# Substitutions in a nanobody against a DUF3606 protein

The target is a DUF3606 domain-containing protein from Burkholderiales.

Target sequence: MVPSQNRQRSARQERIDISYDYAVCAWARHFNVSEKRVKEAVAAVGDDADRVREHLGRERKSDRPSAN

Starting nanobody, numbered sequentially along the chain: QVQLVESGGGSVQAGGSLRLSCAASGSTFSIYAFGWFRQAPGKEREGVAALDTSSGATYYANSVKGRFTVSLDNAKNTVYLQMNSLKPEDTALYYCAAALSFEPPGPIQGWFDYWGQGTQVTVSA

Structure prediction before any mutation:
Amino acid sequence: MVPSQNRQRSARQERIDISYDYAVCAWARHFNVSEKRVKEAVAAVGDDADRVREHLGRERKSDRPSAN
Amino acid sequence: QVQLVESGGGSVQAGGSLRLSCAASGSTFSIYAFGWFRQAPGKEREGVAALDTSSGATYYANSVKGRFTVSLDNAKNTVYLQMNSLKPEDTALYYCAAALSFEPPGPIQGWFDYWGQGTQVTVSA
Repeated sequence: MVPSQNRQRSARQERIDISYDYAVCAWARHFNVSEKRVKEAVAAVGDDADRVREHLGRERKSDRPSAN
Repeated sequence: QVQLVESGGGSVQAGGSLRLSCAASGSTFSIYAFGWFRQAPGKEREGVAALDTSSGATYYANSVKGRFTVSLDNAKNTVYLQMNSLKPEDTALYYCAAALSFEPPGPIQGWFDYWGQGTQVTVSA
């Protein structure tokens, strides 16, 4: 058993429960974004944490100037 | 090691109130957060409330906001869940949980290291 890794292997999809403030706070902290951004992302792509992570990264990369 | 013992469950009519207690013992100064969870038969365990021990910040599920209040008595190492305006939908086995650290994402149950045995809350119409 690999205690530090098992949370990733035991679930095919991690779900962000935006109906529970602690979950929203924890995911916002993990993604280093505001709680509002987490809720908006879930509204846009659903509650799958991998999809939300991709969405937050795509939004940022699409808007970021390549130089500076 | 941390041990958690819940109490205060019981049966009440809709609209009633109960206060759950969770007495923590052992190496309790290491606890980062307390959580309350509940599980009804045939349903997944869900988060109800949480308290960050360093900031005192409290968190709630939308279904219980305005009705439930989590609090901590540091002197007694006891976390409480005051449940007001109870509904039949609140019927469940309620668990207290404690986390020693805030660690990366995963199922929210995995964020908590210690769990109590649960105390039954039954709300009749």

All structures here are generated by a model, and the effects on binding are predicted from them rather than measured.

1. The first candidate pairs Asp52Glu in CDR2 with Gly110Glu in CDR3, and the calculation favors it. Neither original residue has a steady contact. Glu52, one methylene longer than aspartate, hydrogen-bonds to the target's Tyr22 and packs against it, while Glu110 only grazes the target's Arg7. The extra reach at 52 is the likelier explanation, though the two arrive together. Both enter the baseline, the best design so far.

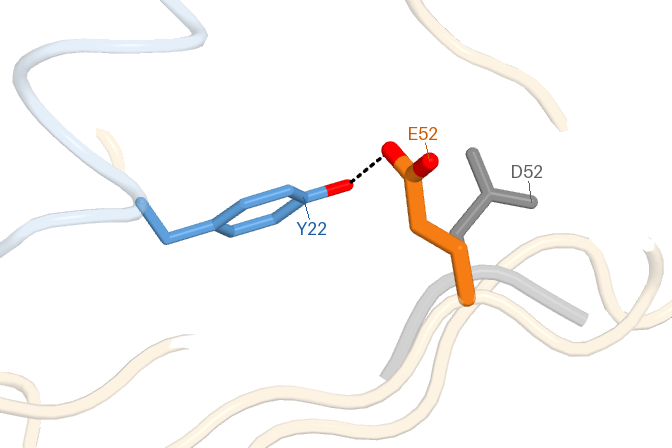
Asp52Glu beside the target's Tyr22, with the old side chain gray, the new one orange and target residues blue. Dashes in these pictures mark polar contacts in a single prediction; some don't hold up in repeat predictions, and the text doesn't count them.

2. Phe102Trp, Pro105Phe and Ile108Arg, all in CDR3, are predicted to be severely damaging. In the baseline, Phe102 rests on the target's Ala26 and Arg29, Pro105 on its His30, and Ile108 on its Tyr20 and Tyr22. The model cannot place the candidate reliably, perhaps because two larger rings and a charge disturb this close packing.

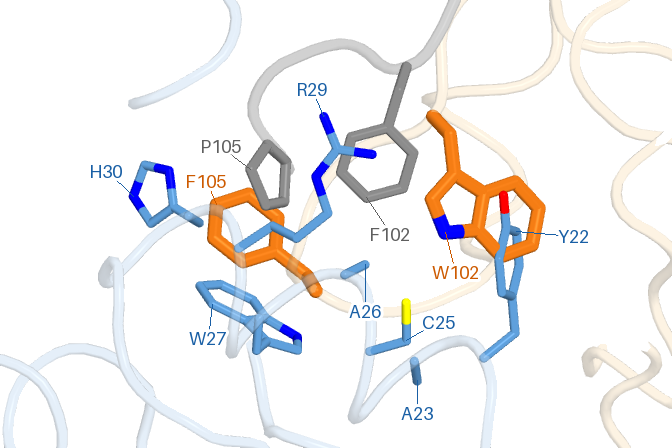
Phe102Trp and Pro105Phe overlaid on the baseline pose, near the target's Ala26, Arg29 and His30.

3. With Tyr59Leu in CDR2 and Phe102Met and Gly106Leu in CDR3, predicted affinity is far lower. No dependable complex emerges. Leucine may cover the target's Asp21, Tyr22 and Cys25 less well than the flat ring of Tyr59. The candidate also loses the ring at 102 and adds bulk where Gly106 skims the target's Glu14 and Trp27.

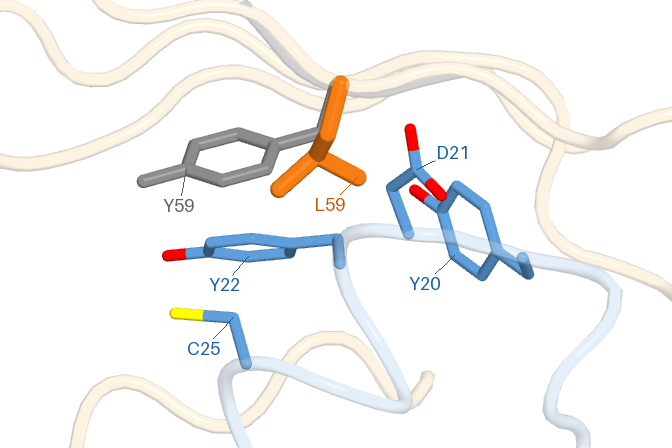
Tyr59Leu overlaid on the baseline pose, with the target's Tyr20, Asp21, Tyr22 and Cys25.

4. The calculation strongly disfavors Glu52Ile with Glu110Pro. Isoleucine cannot make the hydrogen bond from Glu52 to the target's Tyr22, and proline restricts the CDR3 backbone near the target's Arg7. Either could matter, but the predicted arrangement is too uncertain to tell.

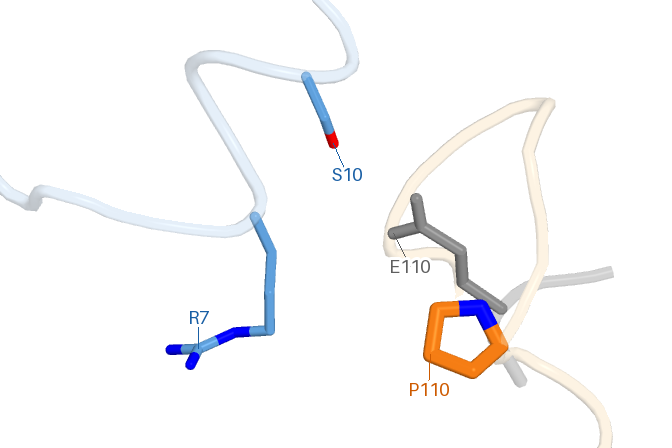
Glu110Pro overlaid on the baseline pose, near the target's Arg7 and Ser10.

5. Combining Glu52Asp with Phe102Leu and Trp111Phe in CDR3 has a large negative predicted effect. Position 52 reverts to the residue that made no steady contact with the target's Tyr22, and two side chains lying on the target's Ala26 shrink at once. With no trustworthy structure, the cost cannot be divided among them.

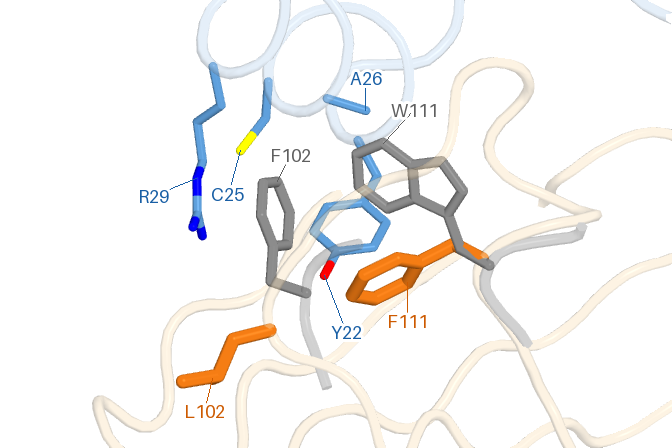
Phe102Leu and Trp111Phe overlaid on the baseline pose, with the target's Tyr22, Cys25, Ala26 and Arg29.

6. A nanobody carrying Glu52Ala and Tyr59Phe is much less likely to bind, by the model. Its position on the target is unresolved. Phenylalanine keeps the ring that lies on the target's Asp21, Tyr22 and Cys25, but lacks the hydroxyl, and alanine drops the carboxylate that bonds to Tyr22. This suggests that CDR2 needs polar groups as well as packing.

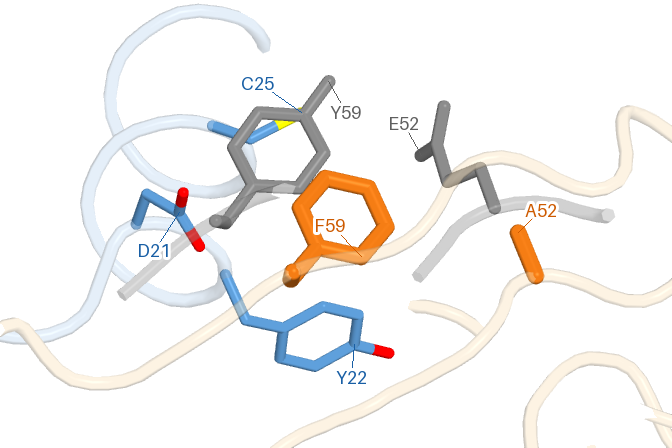
Tyr59Phe and Glu52Ala with the target's Asp21, Tyr22 and Cys25.

7. For Glu52Trp, Gly106Ala and Ile108Gly, predicted affinity falls sharply, and no convincing binding mode appears. The target's Tyr22 stands to lose on two sides: a bulky indole replaces its partner Glu52, and glycine removes the Ile108 side chain that packs on it and on the neighboring Tyr20. Alanine may also constrain the loop at 106.

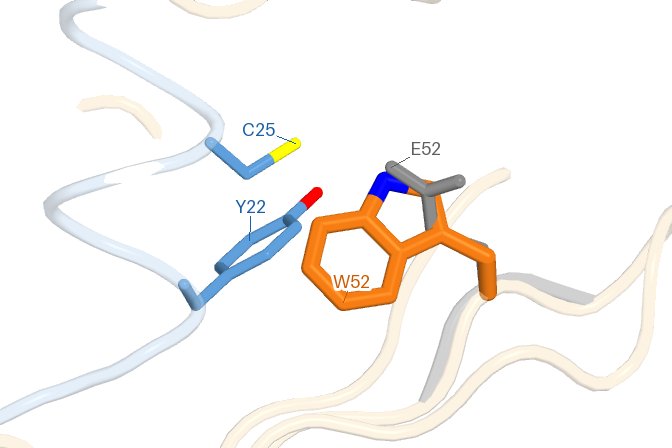
Glu52Trp overlaid on the baseline pose, beside the target's Tyr22 and Cys25.

8. Pro105Phe, Gly106Lys and Glu110Asn are heavily disfavored by the calculation. Pro105 sits against the target's His30, while the other two positions make only glancing contacts. Proline followed by glycine often supports a tight turn, so replacing both may reshape CDR3, though the model offers no reliable structure to check.

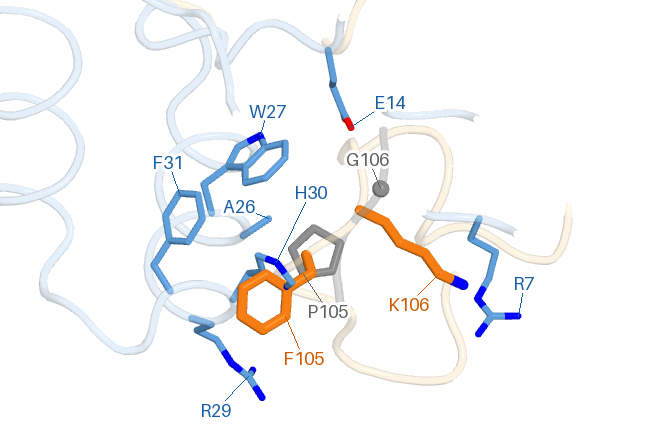
Pro105Phe and Gly106Lys overlaid on the baseline pose, near the target's Glu14, Trp27 and His30.

9. The predicted effect of Tyr59Leu, Trp111Phe and Phe112Ala is strongly negative, and the docking becomes uncertain. In the baseline, Tyr59 and the CDR3 residue Phe112 both press on the target's Tyr22, and Trp111 meets its Ala26. Trimming all these aromatics plausibly leaves too little surface against the target's helix.

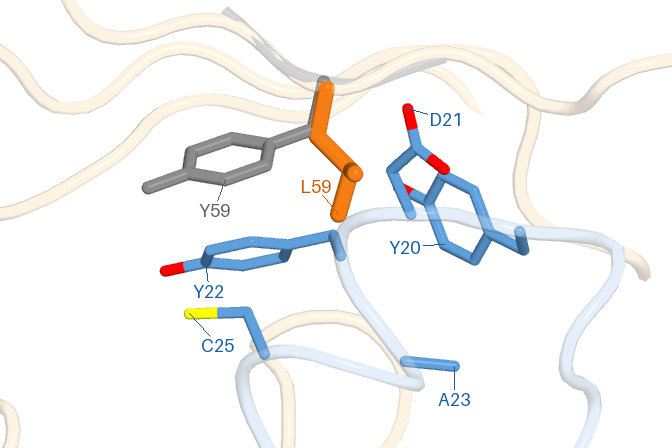
Tyr59Leu overlaid on the baseline pose, with the target's Asp21, Tyr22 and Cys25.

10. Tyr59Lys together with Phe102Tyr is predicted to be very damaging. Lysine could in principle pair with the target's Asp21, but it gives up the ring covering that residue, Tyr22 and Cys25. Tyr102 adds a hydroxyl near the target's Ala26 and Arg29. The model finds no settled fit for the pair.

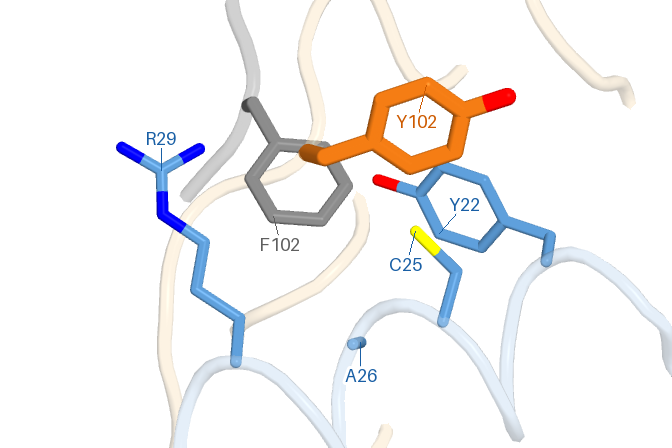
Phe102Tyr with the target's Tyr22, Cys25, Ala26 and Arg29.

11. Changing the CDR3 prolines through Pro104Ser, Pro105Tyr and Pro107Ile makes binding far less likely, by the model. Only Pro105 packs firmly, on the target's His30; Pro104 just brushes that residue, and Pro107 the target's Glu14. The complex cannot be modelled with confidence, possibly because the loop loses its stiffness.

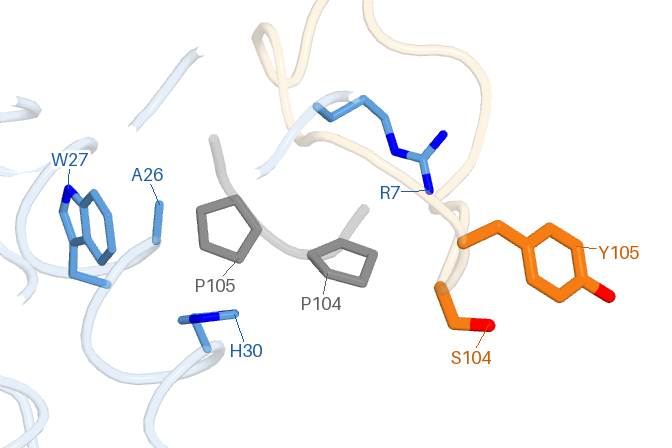
Pro105Tyr and Pro104Ser overlaid on the baseline pose, near the target's Ala26, Trp27 and His30.

12. Predicted affinity is much lower with Tyr59Asp, Pro105Tyr and Pro107Ser. Aspartate swaps a broad ring for a negative charge next to the target's Asp21, which could repel it, and a large aromatic again displaces the proline at the target's His30. These remain guesses, since the placement is unreliable.

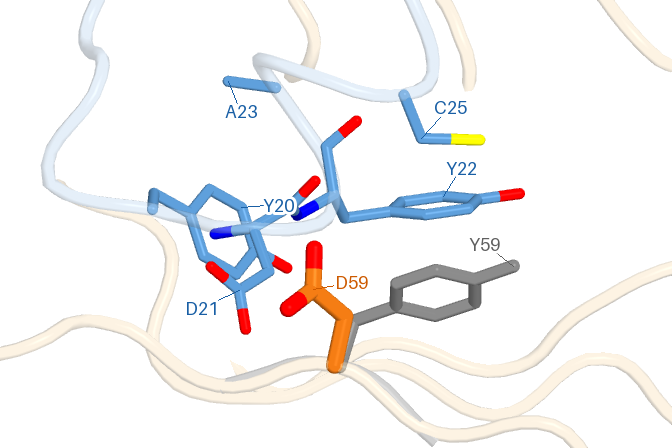
Tyr59Asp overlaid on the baseline pose, with the target's Asp21, Tyr22 and Cys25.

13. Tyr32Ser in CDR1, with Glu52Asp and Phe102Leu, is strongly disfavored in the calculation, which yields no credible complex. Serine is probably too short to keep the hydrogen bond from Tyr32 to the target's Arg29. As in candidate 5, the shortened acid at 52 accompanies leucine at 102, so neither can be judged alone.

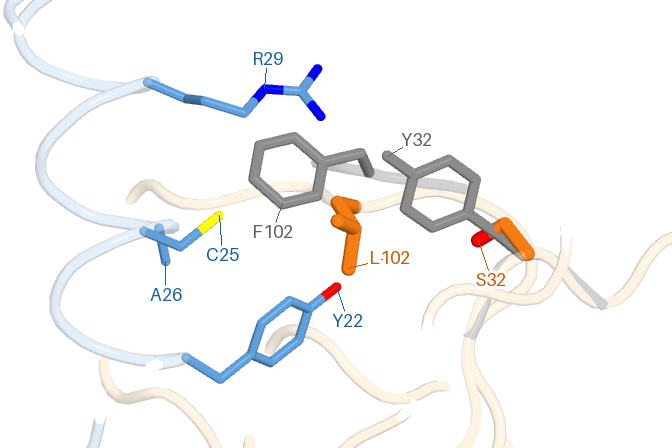
Phe102Leu and Tyr32Ser overlaid on the baseline pose, with the target's Tyr22, Cys25, Ala26 and Arg29.

14. Ala57Ser in CDR2, with Phe102Leu and Pro107Asn, is predicted to be advantageous. Position 57 stays out of steady contact, and 107 trades a light touch on the target's Glu14 for one on its Ser10. Leu102 keeps the target's Ala26 but packs on Tyr22 instead of Arg29, and the nanobody's Ala33 also meets Tyr22. In this model the target's Arg29 forms a salt bridge with Glu52 and a hydrogen bond with Tyr59, so the smaller leucine may leave room for polar partners. That would fit its poor showing alongside Asp52, though no substitution is isolated. All three join the baseline.

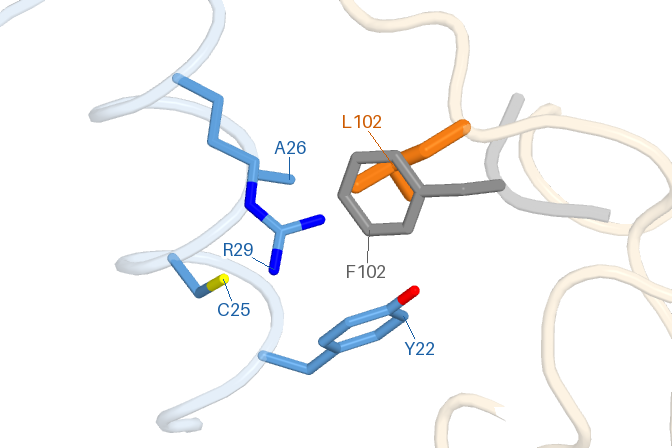
Phe102Leu with the target's Tyr22, Cys25, Ala26 and Arg29.

15. Tyr32His, Glu52Asp and Glu110Arg lower predicted affinity a great deal. Arg110 gains a salt bridge to the target's Glu14, but His32 loses the bond to its Arg29, and Asp52 holds neither Arg29 nor Tyr22. The nanobody shifts, breaking the bond from Tyr59 to Arg29 and the backbone bond from Tyr60 to the target's Asp21. The new charge pair and some fresh packing apparently cannot repay those losses.

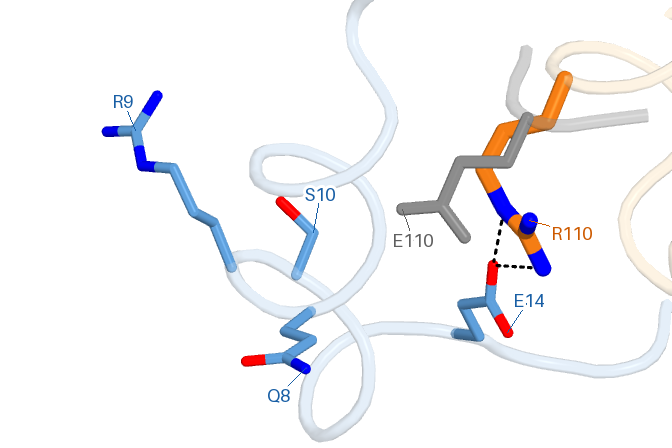
Glu110Arg with the target's Gln8, Arg9, Ser10 and Glu14.

16. The model rates Tyr32Gln, Ala33Phe and Ala50Tyr as far less likely to bind and cannot settle on a pose. Ala33 in CDR1 and Ala50 in CDR2 both lie against the target's Tyr22, so added rings probably occupy the space it needs. Glutamine also replaces a tyrosine that bonds to the target's Arg29.

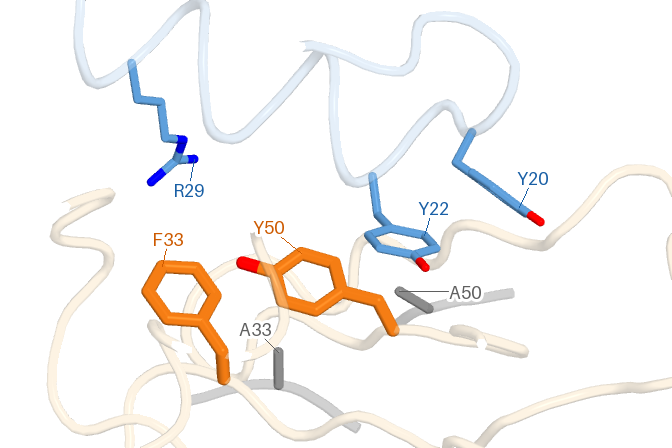
Ala50Tyr and Ala33Phe with the target's Tyr20, Tyr22 and Arg29.

17. For Tyr32Thr with Gly106Ser, the predicted effect is negative. Ser106 makes more contact than glycine, packing on the target's Trp27 and His30 and forming a backbone hydrogen bond with Trp27. However, the nanobody moves: Thr32 and Tyr59 do not bond to the target's Arg29, and Ala33 and Leu102 leave its Tyr22. Those contacts seem to be worth more than the new ones.

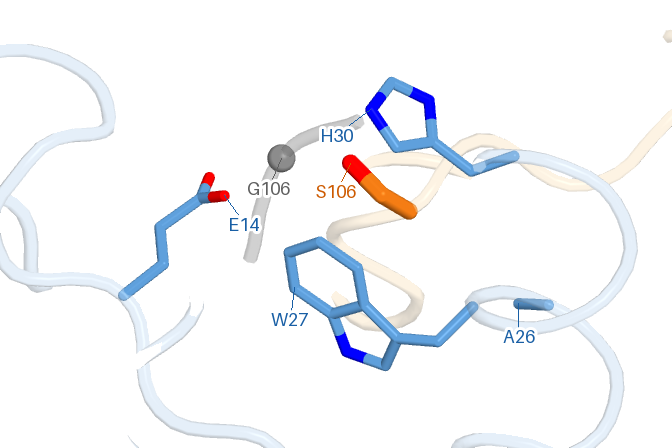
Gly106Ser near the target's Glu14, Ala26, Trp27 and His30, with the baseline nanobody overlaid on the new pose.

18. Tyr32Phe, Tyr59Phe and Gly106Asn are predicted to do major damage. Both rings remain, but each lacks the hydroxyl suited to hydrogen bonding with the target's Arg29. Losing these is an appealing explanation, although no dependable structure results and asparagine at 106 could also contribute.

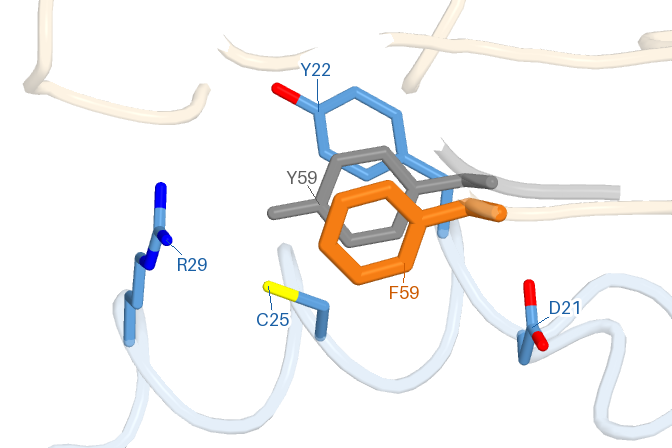
Tyr59Phe with the target's Asp21, Tyr22, Cys25 and Arg29.

19. With Thr53Pro in CDR2 and Glu103Trp and Trp111Leu in CDR3, predicted affinity is higher. Trp103 packs on the target's His30, where glutamate had no steady contact, and position 53 remains off the interface. Leu111 gives up tryptophan's packing on the target's Tyr22 and Ala23 and only grazes its Ala26. Ile108 takes up both contacts, while Asn107 bonds to the backbone of the target's Arg15. The gain may come from the new ring and this repacking together. All three substitutions are kept.

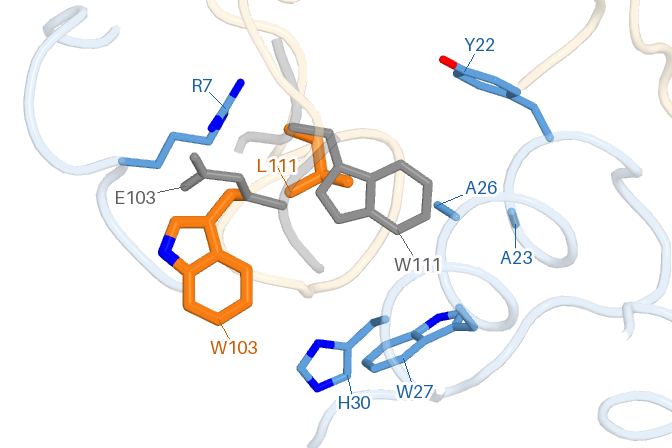
Trp111Leu and Glu103Trp with the target's Tyr22, Ala23, Ala26, Trp27 and His30.

Candidate 19 is the best design overall, carrying Asp52Glu, Thr53Pro, Ala57Ser, Phe102Leu, Glu103Trp, Pro107Asn, Gly110Glu and Trp111Leu. The calculation strongly favors it over the start, with moderate confidence in the interface.

Final sequence: QVQLVESGGGSVQAGGSLRLSCAASGSTFSIYAFGWFRQAPGKEREGVAALEPSSGSTYYANSVKGRFTVSLDNAKNTVYLQMNSLKPEDTALYYCAAALSLWPPGNIQELFDYWGQGTQVTVSA

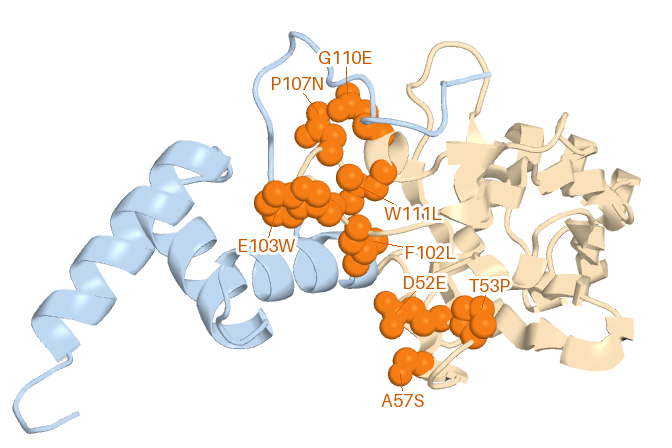
The whole final complex, with the target pale blue, the nanobody pale orange and side chains that differ from the start as orange spheres.

The predictions favor a binder that surrounds the target's Tyr22 and gives its Arg29 polar partners. On the nanobody, that means small alanines at 33 and 50, hydrophobic Leu102, Ile108 and Phe112, and Tyr32, Glu52 and Tyr59 bonding to Arg29. Glu52 and Tyr59 serve both target residues.

Further along the target's helix, Trp103 and Pro105 cover its His30, with Pro105 also on Trp27. Polar Asn107 and Glu110 bond to the target's Arg15 backbone and Ser10, respectively. The unchanged framework holds the target's Ser19 to Asp21 through backbone bonds from Ala49, Tyr60 and Asn62 and a salt bridge from Lys65 to Asp21.

The predictions argue against replacing Tyr32, Glu52 or Tyr59, putting rings at 33, 50 or 105, enlarging Gly106, or gaining a peripheral contact at the expense of those on the target's Tyr22 and Arg29. Since every candidate combines substitutions, these preferences are inferred from patterns rather than established one residue at a time.